# Shaping a minibinder against MobC

MobC is a plasmid mobilization relaxosome protein from Bacteroidales, and the sequence used here may represent one domain of it. The site of interest is a largely helical surface toward the C-terminus, where nonpolar side chains lie among amides and charged groups.

Target sequence: MKANKRDRIVKVRLTNLEYEELTKASKSSKCMSDYFRQRVFRKGVGLIDPKEFIRSMDEICLEMKRIGNNINQLARYVNIHKEEVNQEVLNEVEKKMAEYVIMQDKLNVTWRKLMSIK

Starting minibinder, 76 residues: DQFELYDVLFEQAKKAKKNGDLEMIRALKRVFEAWRGFLRAQMGTGSPDIAILLPEVEAAVEFAEEVEEELEEEEQ

All structures and binding outcomes described here are computed rather than measured.

The starting binder engages the site with two helices. Helix 1 lies along target Ala75, Val78, Asn79, Lys82 and Glu83, while helix 2 covers target Ile71 and a stretch from Leu90 to Gln104. Each candidate is made from the best design so far, called the parent, and is compared with it.

## 1. A27L/F38P

This pair is computed to be strongly unfavorable and is discarded. In the parent, helix 2 places Ala27 against target Leu90 and Phe38 against target Ile71, Met97 and Tyr100; the candidate has no reliable placement. Proline removes the aromatic ring and may distort the helix, while leucine may crowd position 27, but the two effects cannot be separated.

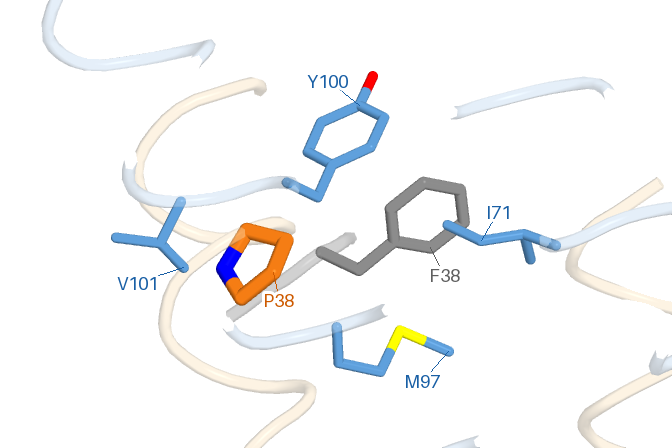
F38P, with the old side chain in gray, the new one in orange, and target Ile71, Met97, Tyr100 and Val101 in blue. Dashes in these pictures mark polar contacts in a single prediction; some don't hold up in repeat predictions, and the text doesn't count them.

## 2. V8T

V8T gives a better predicted binder, which becomes the parent. Val8, on binder helix 1, rests against target Lys82. Threonine keeps that contact and adds a hydrogen bond to target Asn79. It has nearly the shape of valine, with a hydroxyl in place of one methyl, which probably suits these polar neighbors.

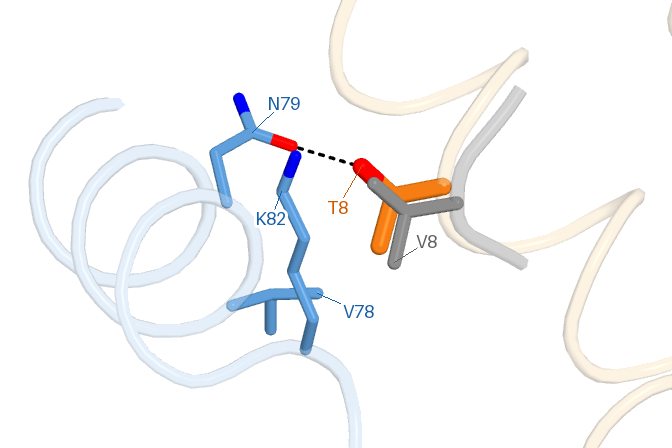
V8T beside target Val78, Asn79 and Lys82.

## 3. Q12D

By the model, this candidate is far less likely to bind, so the parent stands. Gln12 of binder helix 1 only grazes target Lys82 and Glu83, yet with aspartate the complex cannot be predicted with confidence. Repulsion from Glu83 is a plausible cause, and aspartate is also a poor helix former.

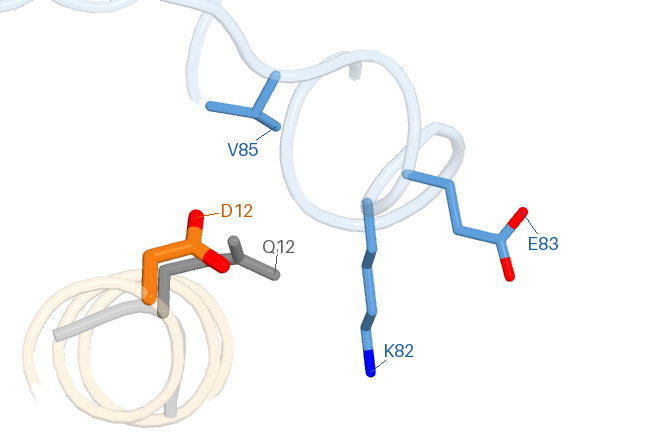
Q12D near target Lys82, Glu83 and Val85.

## 4. A34L

Leucine here makes a much poorer predicted binder and is not kept. The parent's Ala34, on helix 2, sits against target Glu94, whereas the candidate finds no dependable binding mode. An interface alanine can mark a close approach between helices, and this one may leave little room for more than a methyl group.

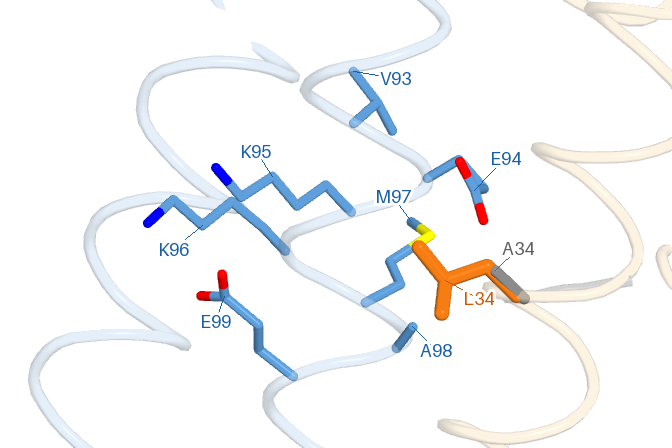
A34L laid onto the parent's pose, with target residues including Val93, Glu94, Met97 and Ala98.

## 5. A34M/Q42L

The computed effect is highly unfavorable, and neither mutation is retained. In the parent's helix 2, Ala34 meets target Glu94 and Gln42 meets target Tyr100; afterward, the binder's position is uncertain. Crowding at position 34 would agree with candidate 4, although Q42L may also contribute.

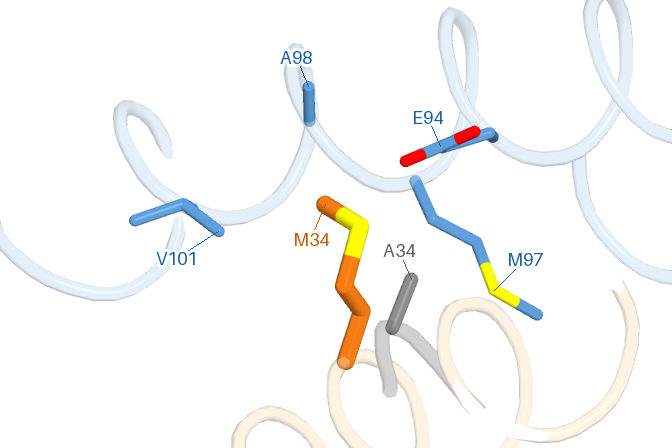
A34M with target Glu94, Met97, Ala98 and Val101.

## 6. W35F/A60S

Together these mutations are computed to be favorable, and both pass into the new parent. Phe35 on binder helix 2 contacts target Met97, as tryptophan did. Position 60, on helix 3, has no persistent target contact as either alanine or serine.

The new contacts arise elsewhere: binder Gln12 hydrogen-bonds to the backbone of target Lys82, binder Glu23 hydrogen-bonds to target Gln87, and binder Met24 meets target Asn86. The smaller ring may let the helices settle more closely, but neither mutation is tested alone.

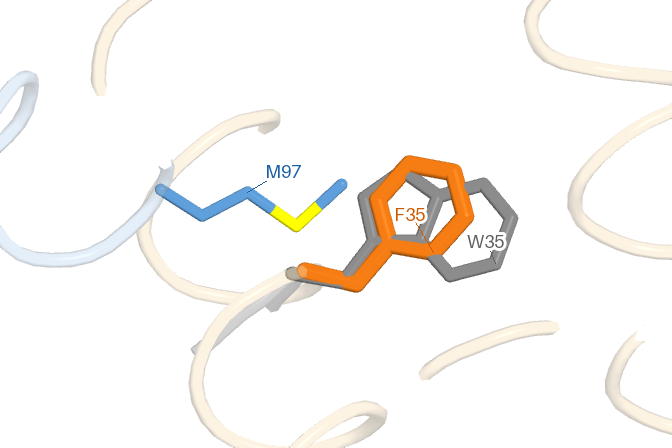
W35F beside target Met97, with the old binder laid onto the new pose.

## 7. T8V/Q12H

Predicted binding is essentially unchanged, and the parent is kept. On binder helix 1, Val8 retains threonine's contacts with target Val78 and Lys82 but loses the hydrogen bond to Asn79. Binder His12 preserves the bond to the target Lys82 backbone and also reaches Val85. Binder Lys15 gains a salt bridge to target Glu83, while binder Glu23 loses its bond to target Gln87. These gains and losses may roughly cancel.

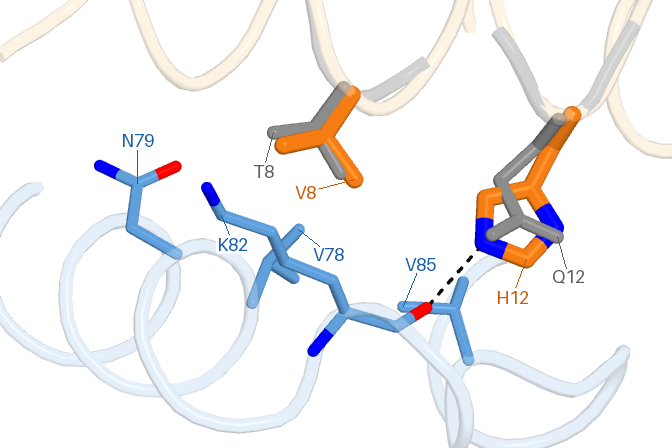
T8V/Q12H with target Val78, Asn79, Lys82 and Val85.

## 8. T8V/Q12E

This candidate is a far poorer predicted binder and is dropped. The parent's Thr8 and Gln12 hydrogen-bond to target Asn79 and the Lys82 backbone, respectively, but no trustworthy complex emerges for the candidate.

It differs from candidate 7 only at position 12, which implicates glutamate. Unlike glutamine or histidine, a carboxylate cannot donate a hydrogen bond to a backbone carbonyl, and it may repel target Glu83. The aspartate of candidate 3 fits the same reading.

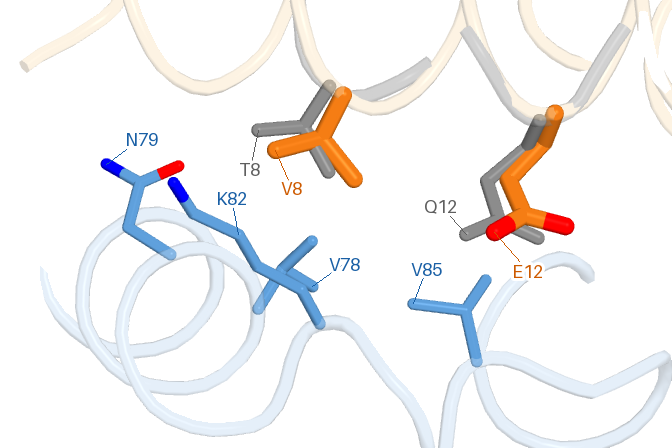
T8V/Q12E with target Val78, Asn79, Lys82 and Val85.

## 9. E4S/G44L

The pair is computed to be about neutral and is not adopted. On binder helix 1, shortening Glu4 to serine leaves only a glancing contact with target Asn79. On helix 2, Gly44 scarcely reaches target Leu14, Thr15 and Asn16, whereas leucine lies against target Gln104. Binder Lys15 also gains a salt bridge to target Glu83. New contacts evidently need not improve the prediction, perhaps because another is weakened.

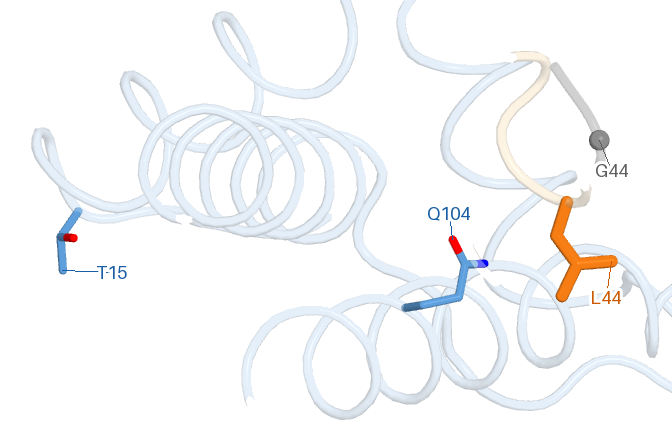
G44L with target Thr15 and Gln104.

## 10. R30M/F35L/G37K

With these mutations the design is much less likely to bind, by the model, and the parent remains. All three lie on binder helix 2. In the parent, Arg30 hydrogen-bonds to target Asn91 and forms a salt bridge with Glu94, Phe35 touches target Met97, and Gly37 brushes target Val101. The candidate cannot be placed reliably. Methionine lacks arginine's charge and hydrogen-bond donors, a plausible cost, though any of the three could be responsible.

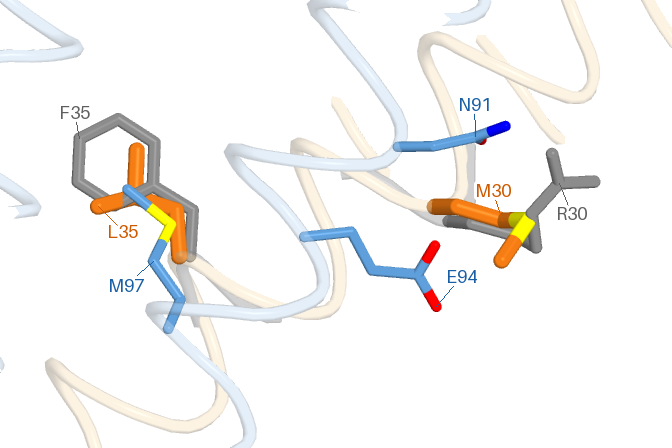
R30M/F35L laid onto the parent's pose, with target Asn91, Glu94 and Met97.

## 11. R30H/F35V

These substitutions are computed to be very unfavorable and are set aside. No convincing arrangement replaces the contacts of binder Arg30 with target Asn91 and Glu94, or of binder Phe35 with target Met97. Histidine is shorter than arginine and mostly uncharged, while valine offers less surface than phenylalanine. Either change could undermine helix 2's fit.

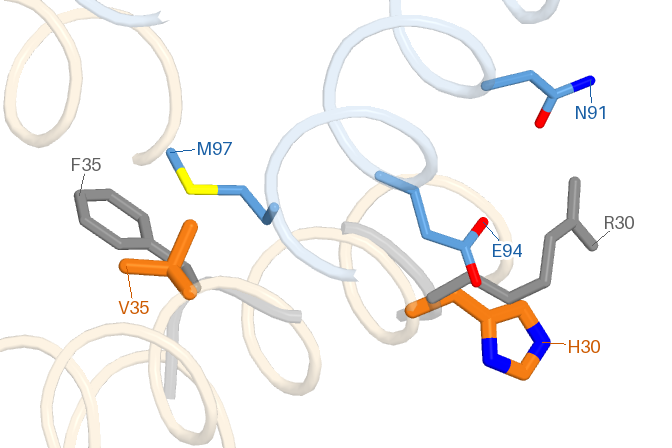
R30H/F35V near target Asn91, Glu94 and Met97.

## 12. Q2M/L5F/F38Y

The model makes this candidate more likely to bind, and it becomes the parent. On binder helix 1, Met2 reaches target Asn72, where glutamine had no lasting contact. Binder Phe5 keeps leucine's contacts with target Ala75 and Val78 and its backbone hydrogen bond to Asn79, and extends to Val93 and Met97. On helix 2, Tyr38 covers target Ile71, Met97 and Tyr100, as phenylalanine did.

Binder Asp1 also gains a backbone hydrogen bond to target Asn79, and binder Glu4 a salt bridge to target Lys82. Fuller coverage of the nonpolar patch by Phe5 is an attractive explanation, but the gain belongs to the three mutations jointly.

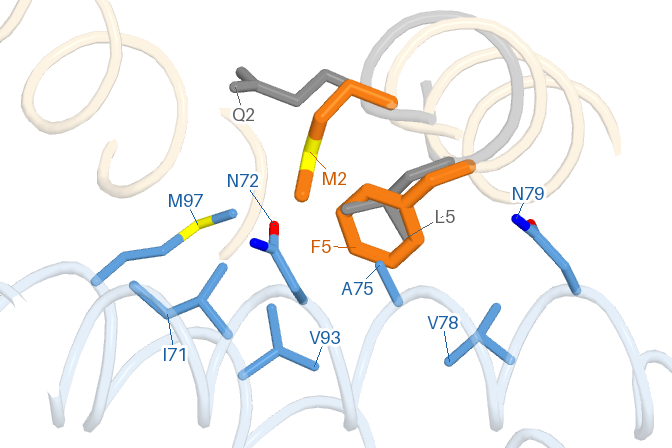
Q2M/L5F with target residues including Asn72, Ala75, Val78, Asn79, Val93 and Met97.

## 13. E23S/M24F/Y38M

The result is a poorer predicted binder, which is not kept. On binder helix 2, Ser23 hydrogen-bonds to target Gln87, which glutamate hardly reached. Phe24 adds target Val85 and Leu90 to methionine's contact with Asn86, and binder Val31 gains target Glu94.

However, binder Met38 keeps only target Met97 and Tyr100, losing Ile71. The binder also loses the links from Asp1 to target Asn79, Glu4 to target Lys82, and Ala41 to target Tyr100. These losses appear to outweigh the gains.

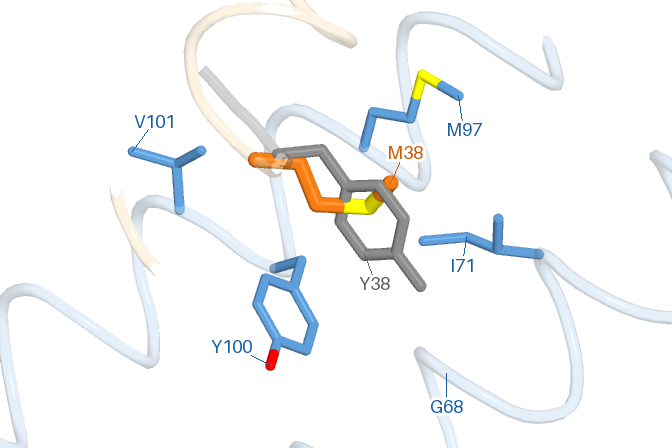
Y38M with target Gly68, Ile71, Met97, Tyr100 and Val101.

## 14. Y38M

On its own, Y38M is computed to be unfavorable, so tyrosine stays. Binder Met38 again misses target Ile71, and the same links from binder Asp1, Glu4 and Ala41 disappear, although binder Met24 gains target Leu90. This mutation is therefore enough to cause a setback like that of candidate 13. A broad, rigid ring probably spans this patch better than a flexible chain does.

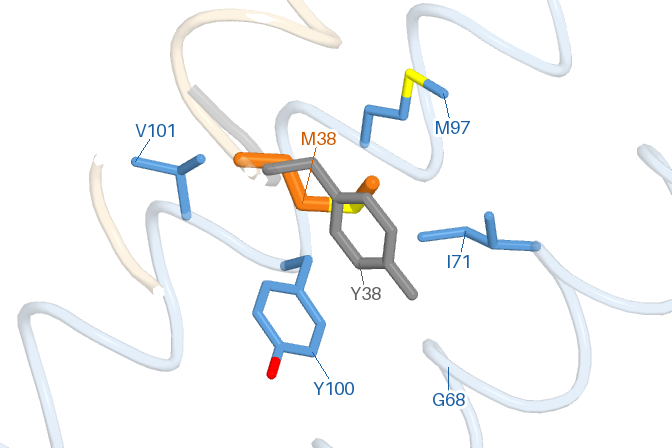
Y38M among target Gly68, Ile71, Met97, Tyr100 and Val101.

## 15. A34V

Valine leaves the design far less likely to bind, by the model, and is rejected. Binder residue 34 touches target Glu94 and Met97 both before and after, so the contacts alone do not explain the result. Taken with the leucine and methionine candidates, it suggests a tight limit on size.

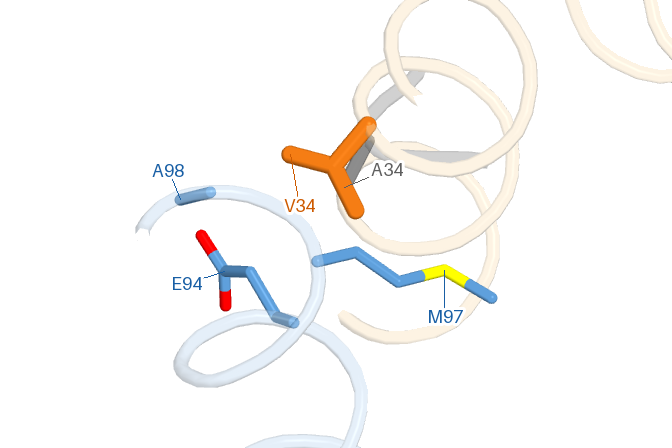
A34V beside target Glu94, Met97 and Ala98.

## 16. E4H/A27S

This candidate is about as likely to bind as the parent, by the model, and does not replace it. Binder His4 gives up glutamate's salt bridge to target Lys82 and only skims Asn79. Binder Ser27 touches target Leu90 just as alanine did. The salt bridge thus seems dispensable, and a small polar residue appears tolerable at position 27.

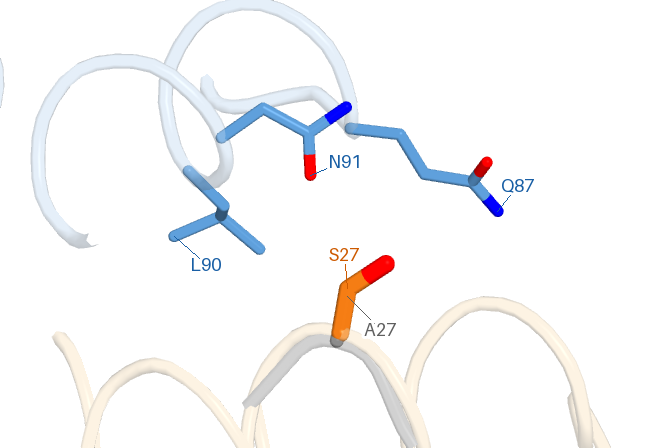
A27S near target Gln87, Leu90 and Asn91.

## 17. V31I

V31I yields a much poorer predicted binder, and valine is retained. Either residue on binder helix 2 contacts target Leu90, but with isoleucine, binder Phe5 loses target Met97, Met24 loses target Asn86, and Leu28 loses target Leu90. One extra methylene group may wedge the surfaces apart, with effects well beyond the mutated position.

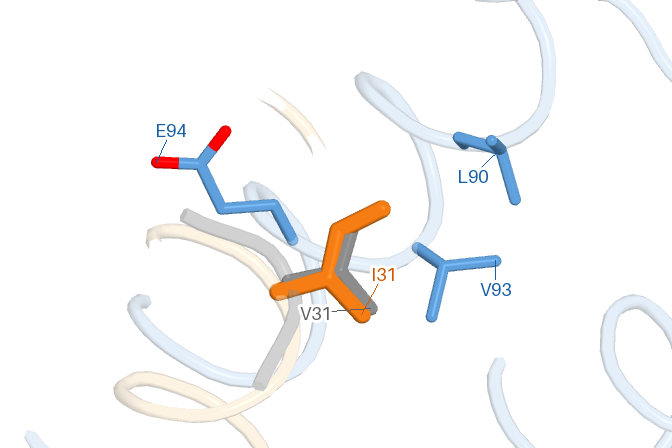
V31I with target Leu90, Val93 and Glu94.

## 18. E23S/Y38M/V67A

The combination is computed to be unfavorable, leaving the parent in place. Binder Ser23 turns a marginal contact with target Gln87 into a hydrogen bond, while position 67 on helix 3 has no consistent target contact before or after. Binder Met38 again loses target Ile71, and binder Ala41 loses target Tyr100. The accompanying mutations apparently fail to offset Y38M.

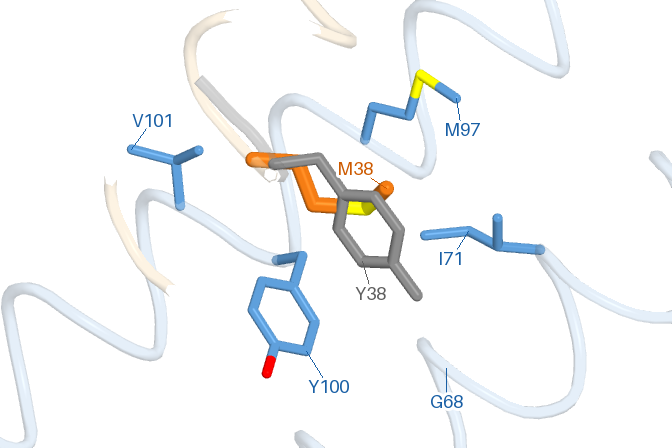
Y38M shown with target Gly68, Ile71, Met97, Tyr100 and Val101.

## 19. F35I

By the model, isoleucine makes binding far less likely, and it is not carried forward. Binder residue 35 still meets target Met97, but binder Met2 loses target Asn72 and binder Phe5 loses target Met97. The aromatic ring on helix 2 may help position helix 1 in a way that a smaller, β-branched side chain cannot.

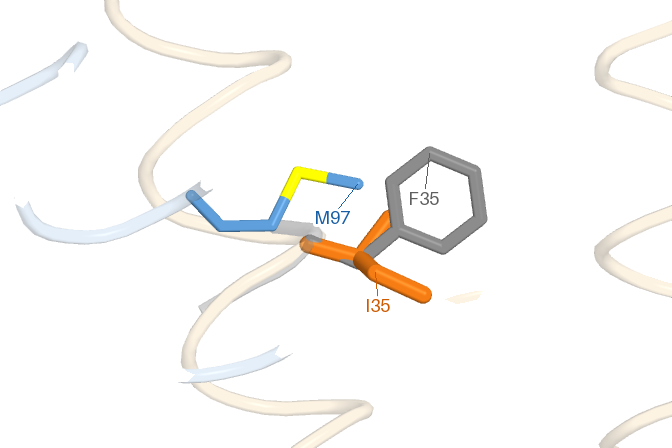
F35I beside target Met97.

## The resulting design

Candidate 12 is the best design overall, carrying Q2M/L5F/V8T/W35F/F38Y/A60S. It is a far better predicted binder than the starting sequence, and its interface is modelled with confidence.

Final sequence: DMFEFYDTLFEQAKKAKKNGDLEMIRALKRVFEAFRGYLRAQMGTGSPDIAILLPEVEASVEFAEEVEEELEEEEQ

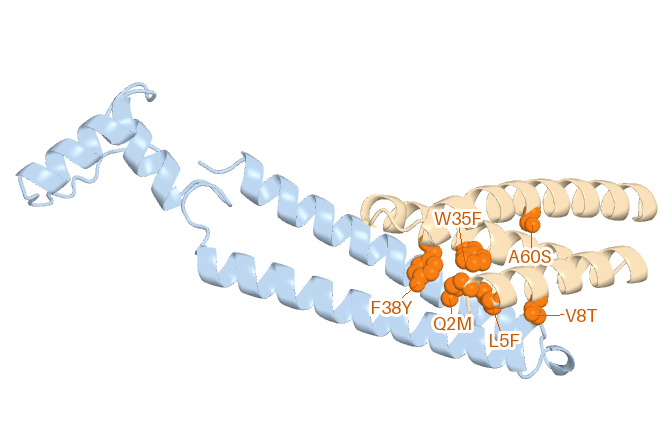
The final complex, with the target in pale blue, the binder in pale orange, and side chains that differ from the start as orange spheres.

## What MobC asks of a binder

The predictions favor aromatic side chains around target Met97. Binder Phe5 reaches it from helix 1 while covering target Ala75, Val78 and Val93. Phe35 and Tyr38 approach from helix 2, with Tyr38 extending to target Ile71 and Tyr100. Every candidate lacking an aromatic ring at position 35 or 38 fares worse.

Where helix 2 passes target Leu90 and Glu94, the predictions favor compact residues: alanine or serine at 27, valine at 31 and alanine at 34. Even modest enlargement at 31 or 34 carries a large computed penalty.

At the polar margins, the favored designs have glutamine or histidine at binder position 12, near the target Lys82 backbone. They also keep Arg30 against target Asn91 and Glu94, although it is never mutated alone. Threonine at 8 improves the early prediction, but its hydrogen bond to target Asn79 is not evident in the final complex. Binder position 4 appears tolerant.

By the model, the changes to avoid are an acidic residue at 12, added bulk at 31 or 34, loss of the rings at 35 and 38, and probably proline within helix 2.